Researcher: A valine at the very end of the target chain lies in the site, along with a hydrophobic strand and the face of a helix. The target is an FAD/NAD(P)-binding domain-containing protein from Lentisphaerota, possibly a single domain of it, and the design is a 90-residue minibinder.

The target sequence is: MKISVHIIRQVDLVIIGGSSAAVETALALRQQGHSVFLVTPYTYFGEDYCAALNLHEVPASWQLGDNPRPAQVKLALLKKLLAADIDFLFQSYAIKLIYGAEEQFAGLLIGNRSGFQIIAAKAV

The starting binder is: MEIRLKNPESFNLFLLRGNRFILAAIVRDPDGNRHVVVASGRFRRSSASERDVVADGPYSPDYEVVSVRFRLSPDRRSVESFEATLRRKQ

This is the structural model for those sequences.
Amino acid sequence: MKISVHIIRQVDLVIIGGSSAAVETALALRQQGHSVFLVTPYTYFGEDYCAALNLHEVPASWQLGDNPRPAQVKLALLKKLLAADIDFLFQSYAIKLIYGAEEQFAGLLIGNRSGFQIIAAKAV
Amino acid sequence: MEIRLKNPESFNLFLLRGNRFILAAIVRDPDGNRHVVVASGRFRRSSASERDVVADGPYSPDYEVVSVRFRLSPDRRSVESFEATLRRKQ
Repeated sequence: MKISVHIIRQVDLVIIGGSSAAVETALALRQQGHSVFLVTPYTYFGEDYCAALNLHEVPASWQLGDNPRPAQVKLALLKKLLAADIDFLFQSYAIKLIYGAEEQFAGLLIGNRSGFQIIAAKAV
Repeated sequence: MEIRLKNPESFNLFLLRGNRFILAAIVRDPDGNRHVVVASGRFRRSSASERDVVADGPYSPDYEVVSVRFRLSPDRRSVESFEATLRRKQ
């Protein structure tokens, strides 16, 4: 059986995670001039605030008021990623690292409802 | 005034061709604020080593990164020691 796997994006760096920390890391790396792709099994970013009931720790600089709601946090993180031109995929799982010639890292194999895809990258 | 921070809460280490690296570490300053420190450079002869690098990541308006030093495990999959030196802006 042959399995066709497409490279859906080529970036410098891939980050696996869905927390606000993962988003902040991606933003910092993007500001340094690196292209970044985020992969998360969740349907949103910010599980460290939203799923862990830590909404009161959301930074005031995000200007979401005294009682930030989960939807506001999720939207704020998405807006930051979009404004920085950072690609991402939801409901996607990292399966294995892909190596090319001379065992050089070449990308990340991911799985989701569409099947298997590769994000080509210089590092993960 | 310079502040030395050790033991990051987390890090993302990217190993590139030509023994190059990018390290993004999340640290907390003495006030408890979270920052991302980005450092990049090149390892000498593929051994774990401590390096001075120019830090490129922005901090809050209060700090700039003066230096980042770290040492990797022999397999280069973990950080054995980490130190960032920050300087308060303005």

How do they meet?

Modeller: All structures here are computed, and each effect comes from a prediction model's rating of the interface rather than from measurement. The binder presents a sheet. Its Phe14 rests against the target's Leu13, Leu29, Ala123 and that last valine, Val124, while its Ile26, Arg34, Val36 and Val38 line the target helix. Each mutant is made from, and compared with, the best design so far, the incumbent.

Researcher: What does I26E do, on the binder's third strand?

Modeller: Computed binding goes down sharply. Ile26 covers the target's Ala21, and with glutamate the binder has no reliable placement. A carboxylate is probably costly to bury against a small nonpolar side chain. Isoleucine stays.

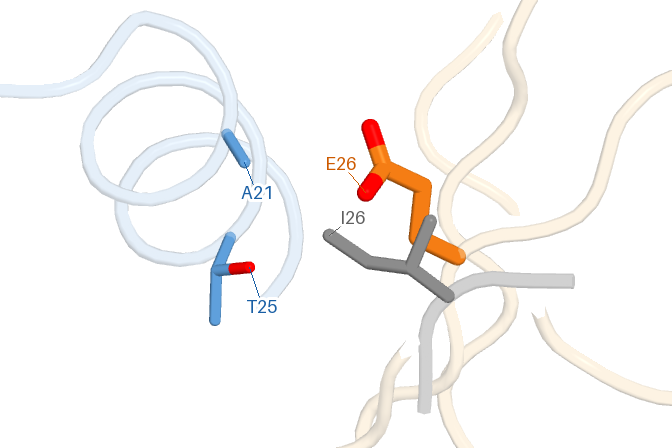
The I26E substitution, with the old side chain in gray, the new one in orange, and target residues Ala21 and Thr25 in blue. Each close-up shows one of several predicted models, with close polar atoms joined by dashes; a bond that most other predictions lack is treated as absent in the text.

Researcher: And N12S, on the second strand?

Modeller: It is predicted to be neutral and is not kept. Asparagine and serine both just graze the target's Thr25, so exchanging these small polar side chains seems to change little.

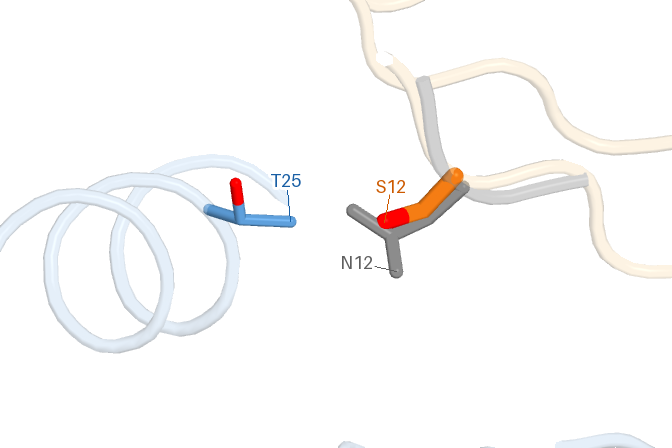
N12S beside the target's Thr25.

Researcher: What about D56E, on the sixth strand?

Modeller: Computed binding is essentially unchanged. The charge is conserved, and neither acid makes lasting contact with the target. The starting design remains the incumbent.

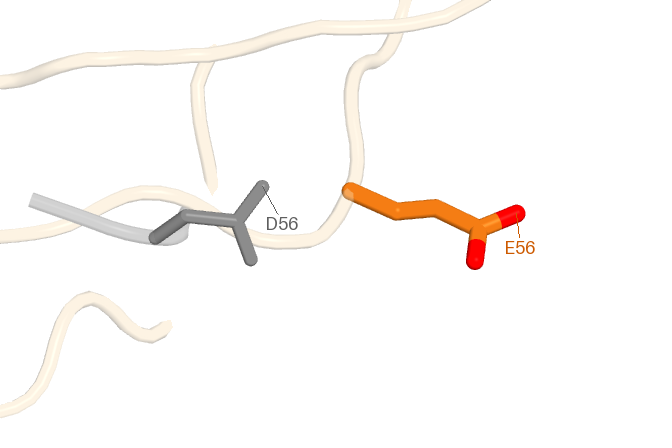
D56E, with the old binder laid onto the new pose and no target residue near enough to draw.

Researcher: How does F14L fare, on the second strand?

Modeller: This mutant is predicted to bind far more weakly. Phe14 spans the nonpolar patch between the target's Leu13, Leu29 and chain end, whereas leucine yields no dependable pose. Leucine is hydrophobic too, so the ring's size or flat shape may be what matters. Phenylalanine stays.

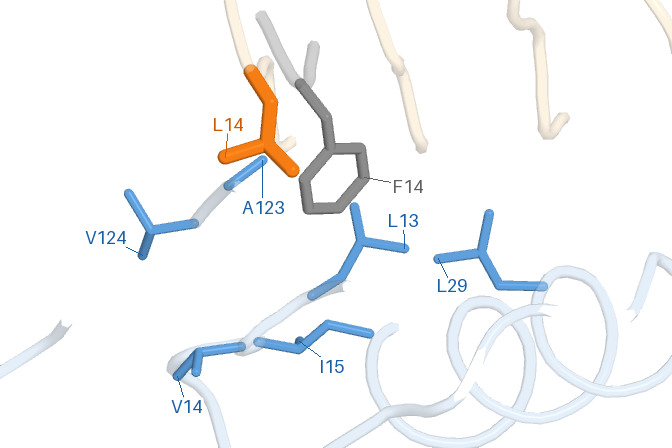
F14L among target residues Leu13, Val14, Ile15, Leu29, Ala123 and Val124.

Researcher: Further along that strand, what comes of L16I?

Modeller: It is predicted to boost binding and becomes the incumbent. Leucine sits against the target's Lys122, while isoleucine only brushes Lys122 and Ala123, so the contacts don't explain the gain. Isoleucine's beta-branched shape, which generally suits strands, might contribute.

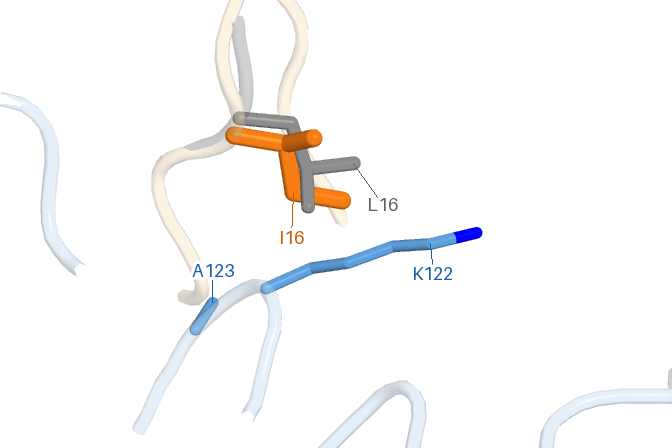
L16I next to the target's Lys122 and Ala123.

Researcher: What happens with A24V, on the third strand?

Modeller: Computed binding goes down, so alanine is retained. Ala24 hardly reaches the target's Thr25, while valine presses on Thr25 and Leu29, and the binder's Asn12 and Phe14 also engage Thr25. However, binder residues Ile22, Val36 and Val38 lose their packing against the target's Leu13, Thr25 and Leu29, respectively. The added bulk seems to prop the sheet away from the target.

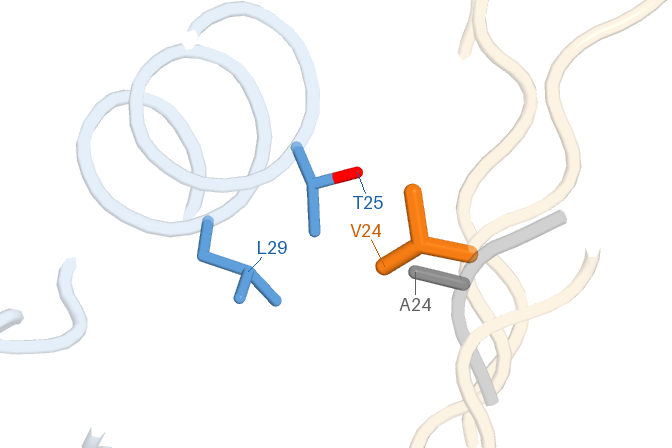
A24V facing target residues Thr25 and Leu29.

Researcher: And I22M, on the same strand?

Modeller: That is predicted to be strongly deleterious and is dropped. Ile22 lies against the target's Leu13 and His34, and with methionine the docking becomes uncertain. A flexible, unbranched chain may be a poor replacement for isoleucine's compact shape.

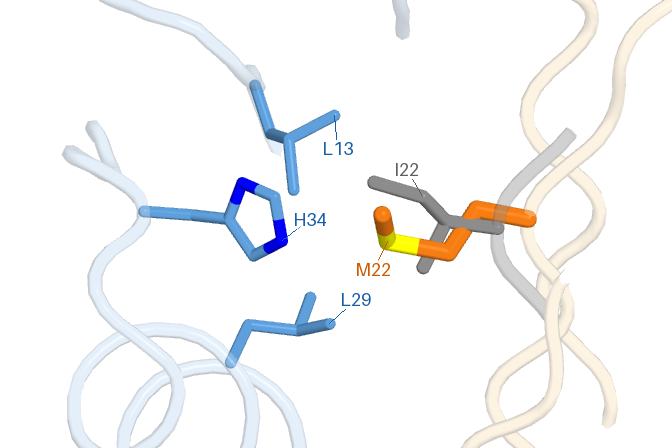
I22M with the target's Leu13, Leu29 and His34.

Researcher: What about N12R/R17P, in the second strand and the loop after it?

Modeller: The double mutant is predicted to bind more tightly, and both substitutions join L16I in the incumbent. Where Asn12 only skimmed the target's Thr25, Arg12 lies along its Ile15 and hydrogen-bonds to the backbone of its Ile16. In the loop, Pro17 gives up arginine's hydrogen bond to the target's Gln104, but still packs there and adds Lys122. Proline may also stiffen the loop. This comparison alone cannot divide the credit.

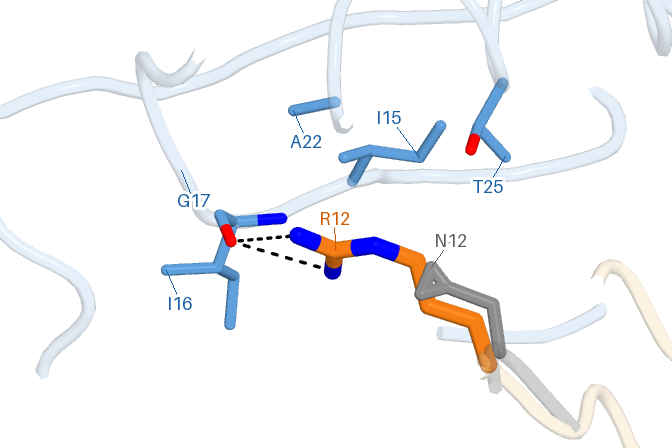
N12R near target residues Ile15, Ile16, Gly17, Ala22 and Thr25.

Researcher: What does R12L do at that strand position?

Modeller: Computed binding drops steeply, and arginine stays. Its contacts with the target's Ile15 and Ile16 give way to a complex that cannot be placed with confidence. Leucine is shorter and its side chain cannot donate a hydrogen bond, either of which could matter.

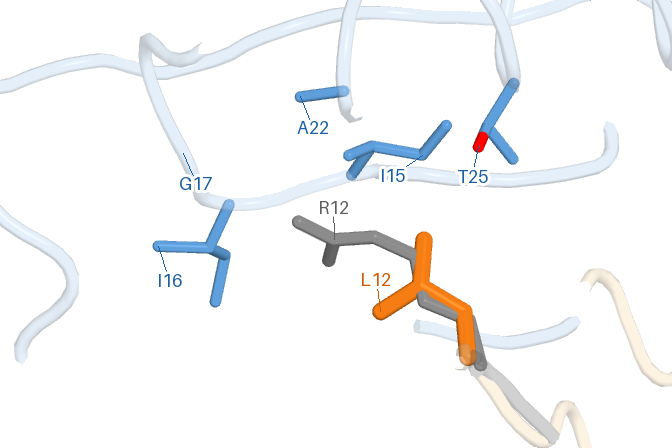
R12L with the target's Ile15, Ile16, Gly17, Ala22 and Thr25.

Researcher: Back on the third strand, how does I22T do?

Modeller: It is predicted to diminish binding greatly and is set aside. No trustworthy pose replaces the packing on the target's Leu13 and His34. Threonine keeps the branching but is smaller and polar. Taken with methionine, that suggests a need for both isoleucine's shape and its hydrophobicity.

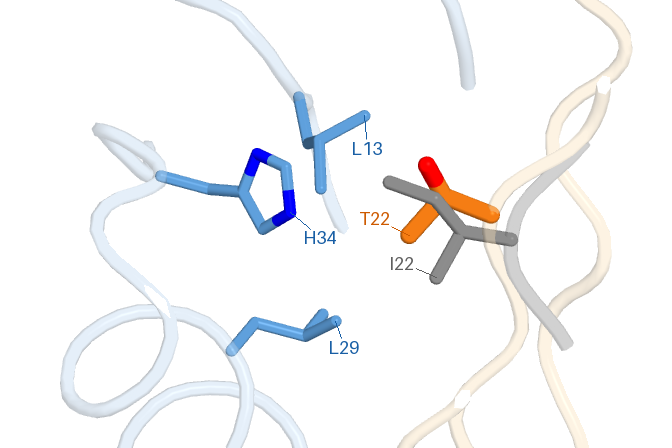
I22T laid onto the earlier design's pose, with target residues Leu13, Leu29 and His34.

Researcher: And F11V, on the second strand?

Modeller: The prediction is neutral, so the incumbent stands. Neither side chain holds a contact with the target. Neighbours along a strand point to opposite faces, which may explain why position 11 is tolerant right beside the binder's sensitive Arg12.

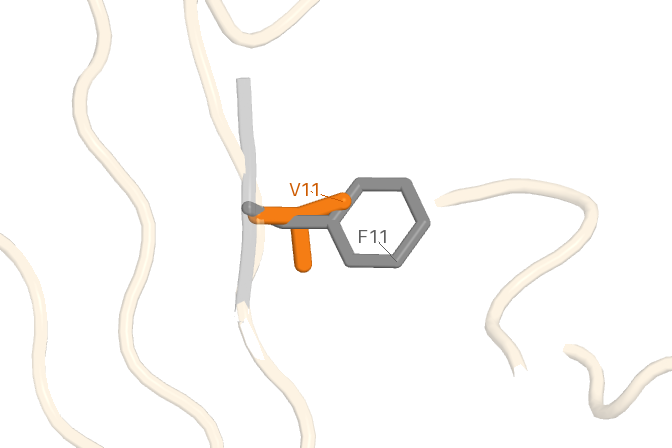
F11V, with no target residue close enough to be shown.

Researcher: What is the effect of I16W?

Modeller: Computed binding stays about level, and isoleucine is kept. Tryptophan turns a light touch on the target's Lys122 and Ala123 into packing against Asp12, Leu13, His34 and Lys122. Elsewhere, the binder's Arg34 gains contact with target Ala21, but its Arg12 loses contact with target Ile15. These changes may offset each other: covering more surface need not improve a design.

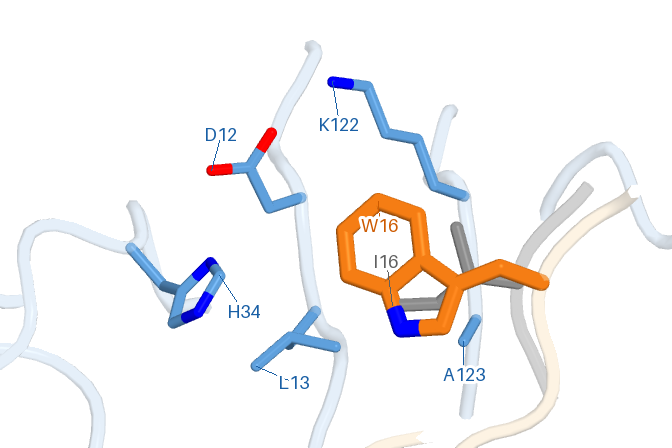
I16W among the target's Asp12, Leu13, His34, Lys122 and Ala123.

Researcher: How about I26L, on the third strand?

Modeller: It is predicted to be neutral and is not carried forward. Leucine meets the target's Ala21 more lightly than isoleucine does, but a nonpolar side chain of the same size appears sufficient here.

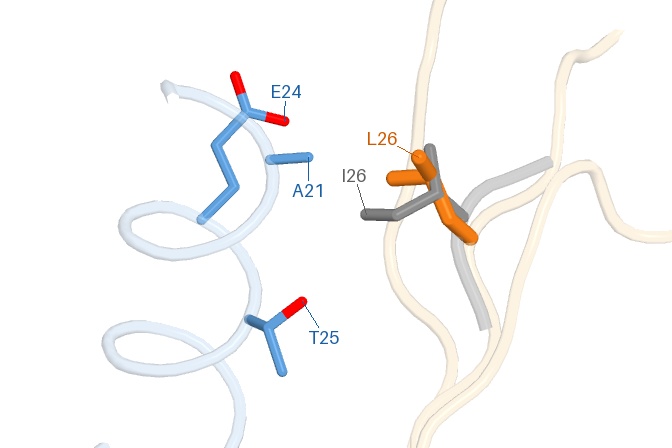
I26L beside target residues Ala21, Glu24 and Thr25.

Researcher: And F14V, on the second strand?

Modeller: Binding is predicted to be far weaker, so Phe14 remains. In the incumbent its ring reaches the target's Ile15 as well as Leu13, Leu29, Ala123 and Val124. With valine, no convincing arrangement emerges. Like leucine, it is probably too small to fill that patch.

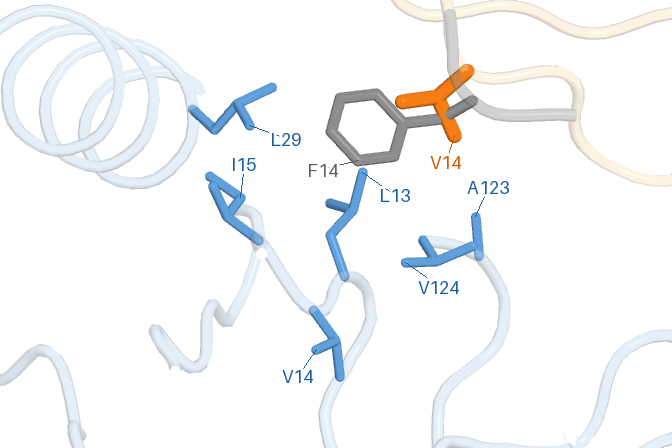
F14V amid the target's Leu13, Val14, Ile15, Leu29, Ala123 and Val124.

Researcher: What does R12Q give?

Modeller: It is predicted to diminish binding, though less than leucine does, and is not adopted. Glutamine just brushes the target's Val14, Ile15 and Val124, without the hydrogen bond to the Ile16 backbone. It can donate such bonds, but may lack the reach or charge that arginine brings.

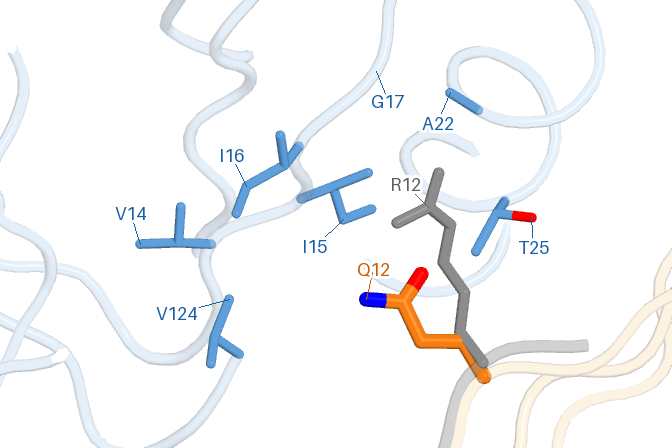
R12Q with nearby target residues, including Val14, Ile15, Ile16 and Val124.

Researcher: On the third strand, what about I26K?

Modeller: Computed binding goes down a long way, and isoleucine stays. Lysine trades packing on the target's Ala21 for a salt bridge with Glu24, and the binder's Arg34 loses its hydrogen bond to target Ser20. Since both charges fare badly and leucine is tolerated, nonpolar cover seems worth more here than an ion pair.

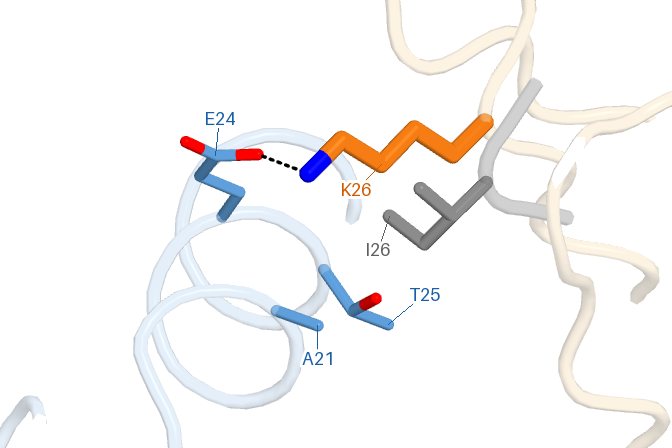
I26K facing the target's Ala21, Glu24 and Thr25.

Researcher: How does P58S fare, on the sixth strand?

Modeller: Computed binding goes up sharply, making this mutant the incumbent. Neither proline nor serine has a stable contact with the target, and although the binder's Arg34 gains packing on target Ala21, that hardly explains so large a change. Proline lacks a backbone NH and often distorts strands, so serine may let the sheet settle better.

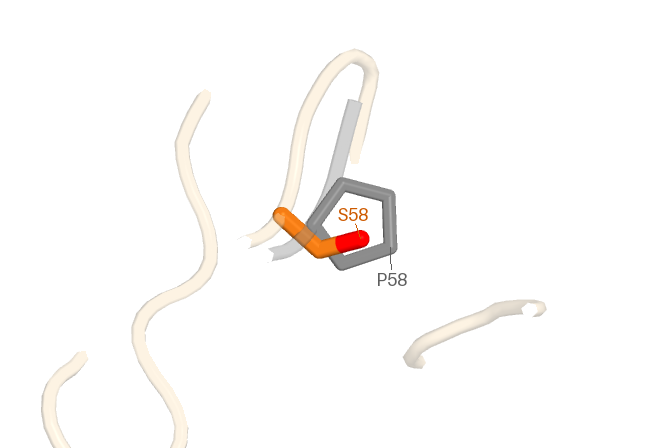
P58S, with no target residue within drawing range.

Researcher: And R12V, on the second strand?

Modeller: It is predicted to be highly deleterious, so arginine is kept. Valine loses the contacts with the target's Ile15 and Ile16 and forms no lasting replacement. The binder's Phe14 also parts from target Ile15, and its Pro17 from target Lys122. A short nonpolar residue here apparently loosens this whole stretch.

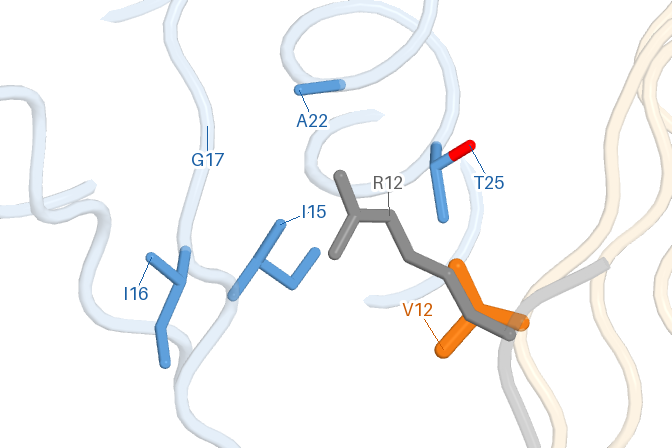
R12V near target residues Ile15, Ile16, Gly17, Ala22 and Thr25.

Researcher: Which design comes out best overall?

Modeller: The one carrying N12R/L16I/R17P/P58S. It is predicted to bind far more tightly than the start, and its interface is modelled with confidence.

Its sequence is: MEIRLKNPESFRLFLIPGNRFILAAIVRDPDGNRHVVVASGRFRRSSASERDVVADGSYSPDYEVVSVRFRLSPDRRSVESFEATLRRKQ

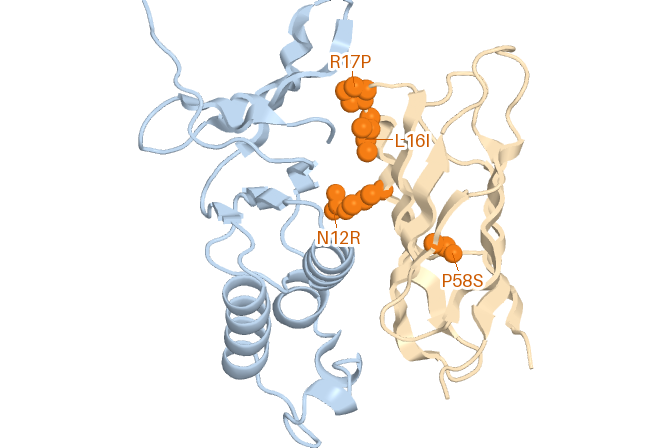
The whole final complex, with the target in pale blue, the binder in pale orange, and side chains that differ from the start as orange spheres.

Researcher: So what does this target want from a binder?

Modeller: The predictions favor a closely fitted hydrophobic face with a long polar anchor. They prefer phenylalanine at binder position 14 for the patch around the target's Leu13, Leu29 and Val124, isoleucine at 22 beside its His34, and isoleucine or leucine at 26 over its Ala21. At binder position 12 they favor arginine, which can both pack on target Ile15 and reach the Ile16 backbone. Serine is strongly preferred to proline at 58, probably indirectly, and isoleucine or tryptophan suits 16. The binder's Pro17 is never assessed alone.

Other contacts in the final model are not probed by substitution. The binder's Val36, Val38 and Tyr59 lie along the target helix, its Arg28 pairs with target Glu57, and its Arg34 pairs with target Asp48 while hydrogen-bonding to Ser20 and Tyr49.

On the binder, the predictions argue against smaller aliphatic residues at 14, methionine or threonine at 22, either charge at 26, shorter replacements for Arg12, and extra bulk at 24, where alanine seems to let the surrounding side chains reach the target.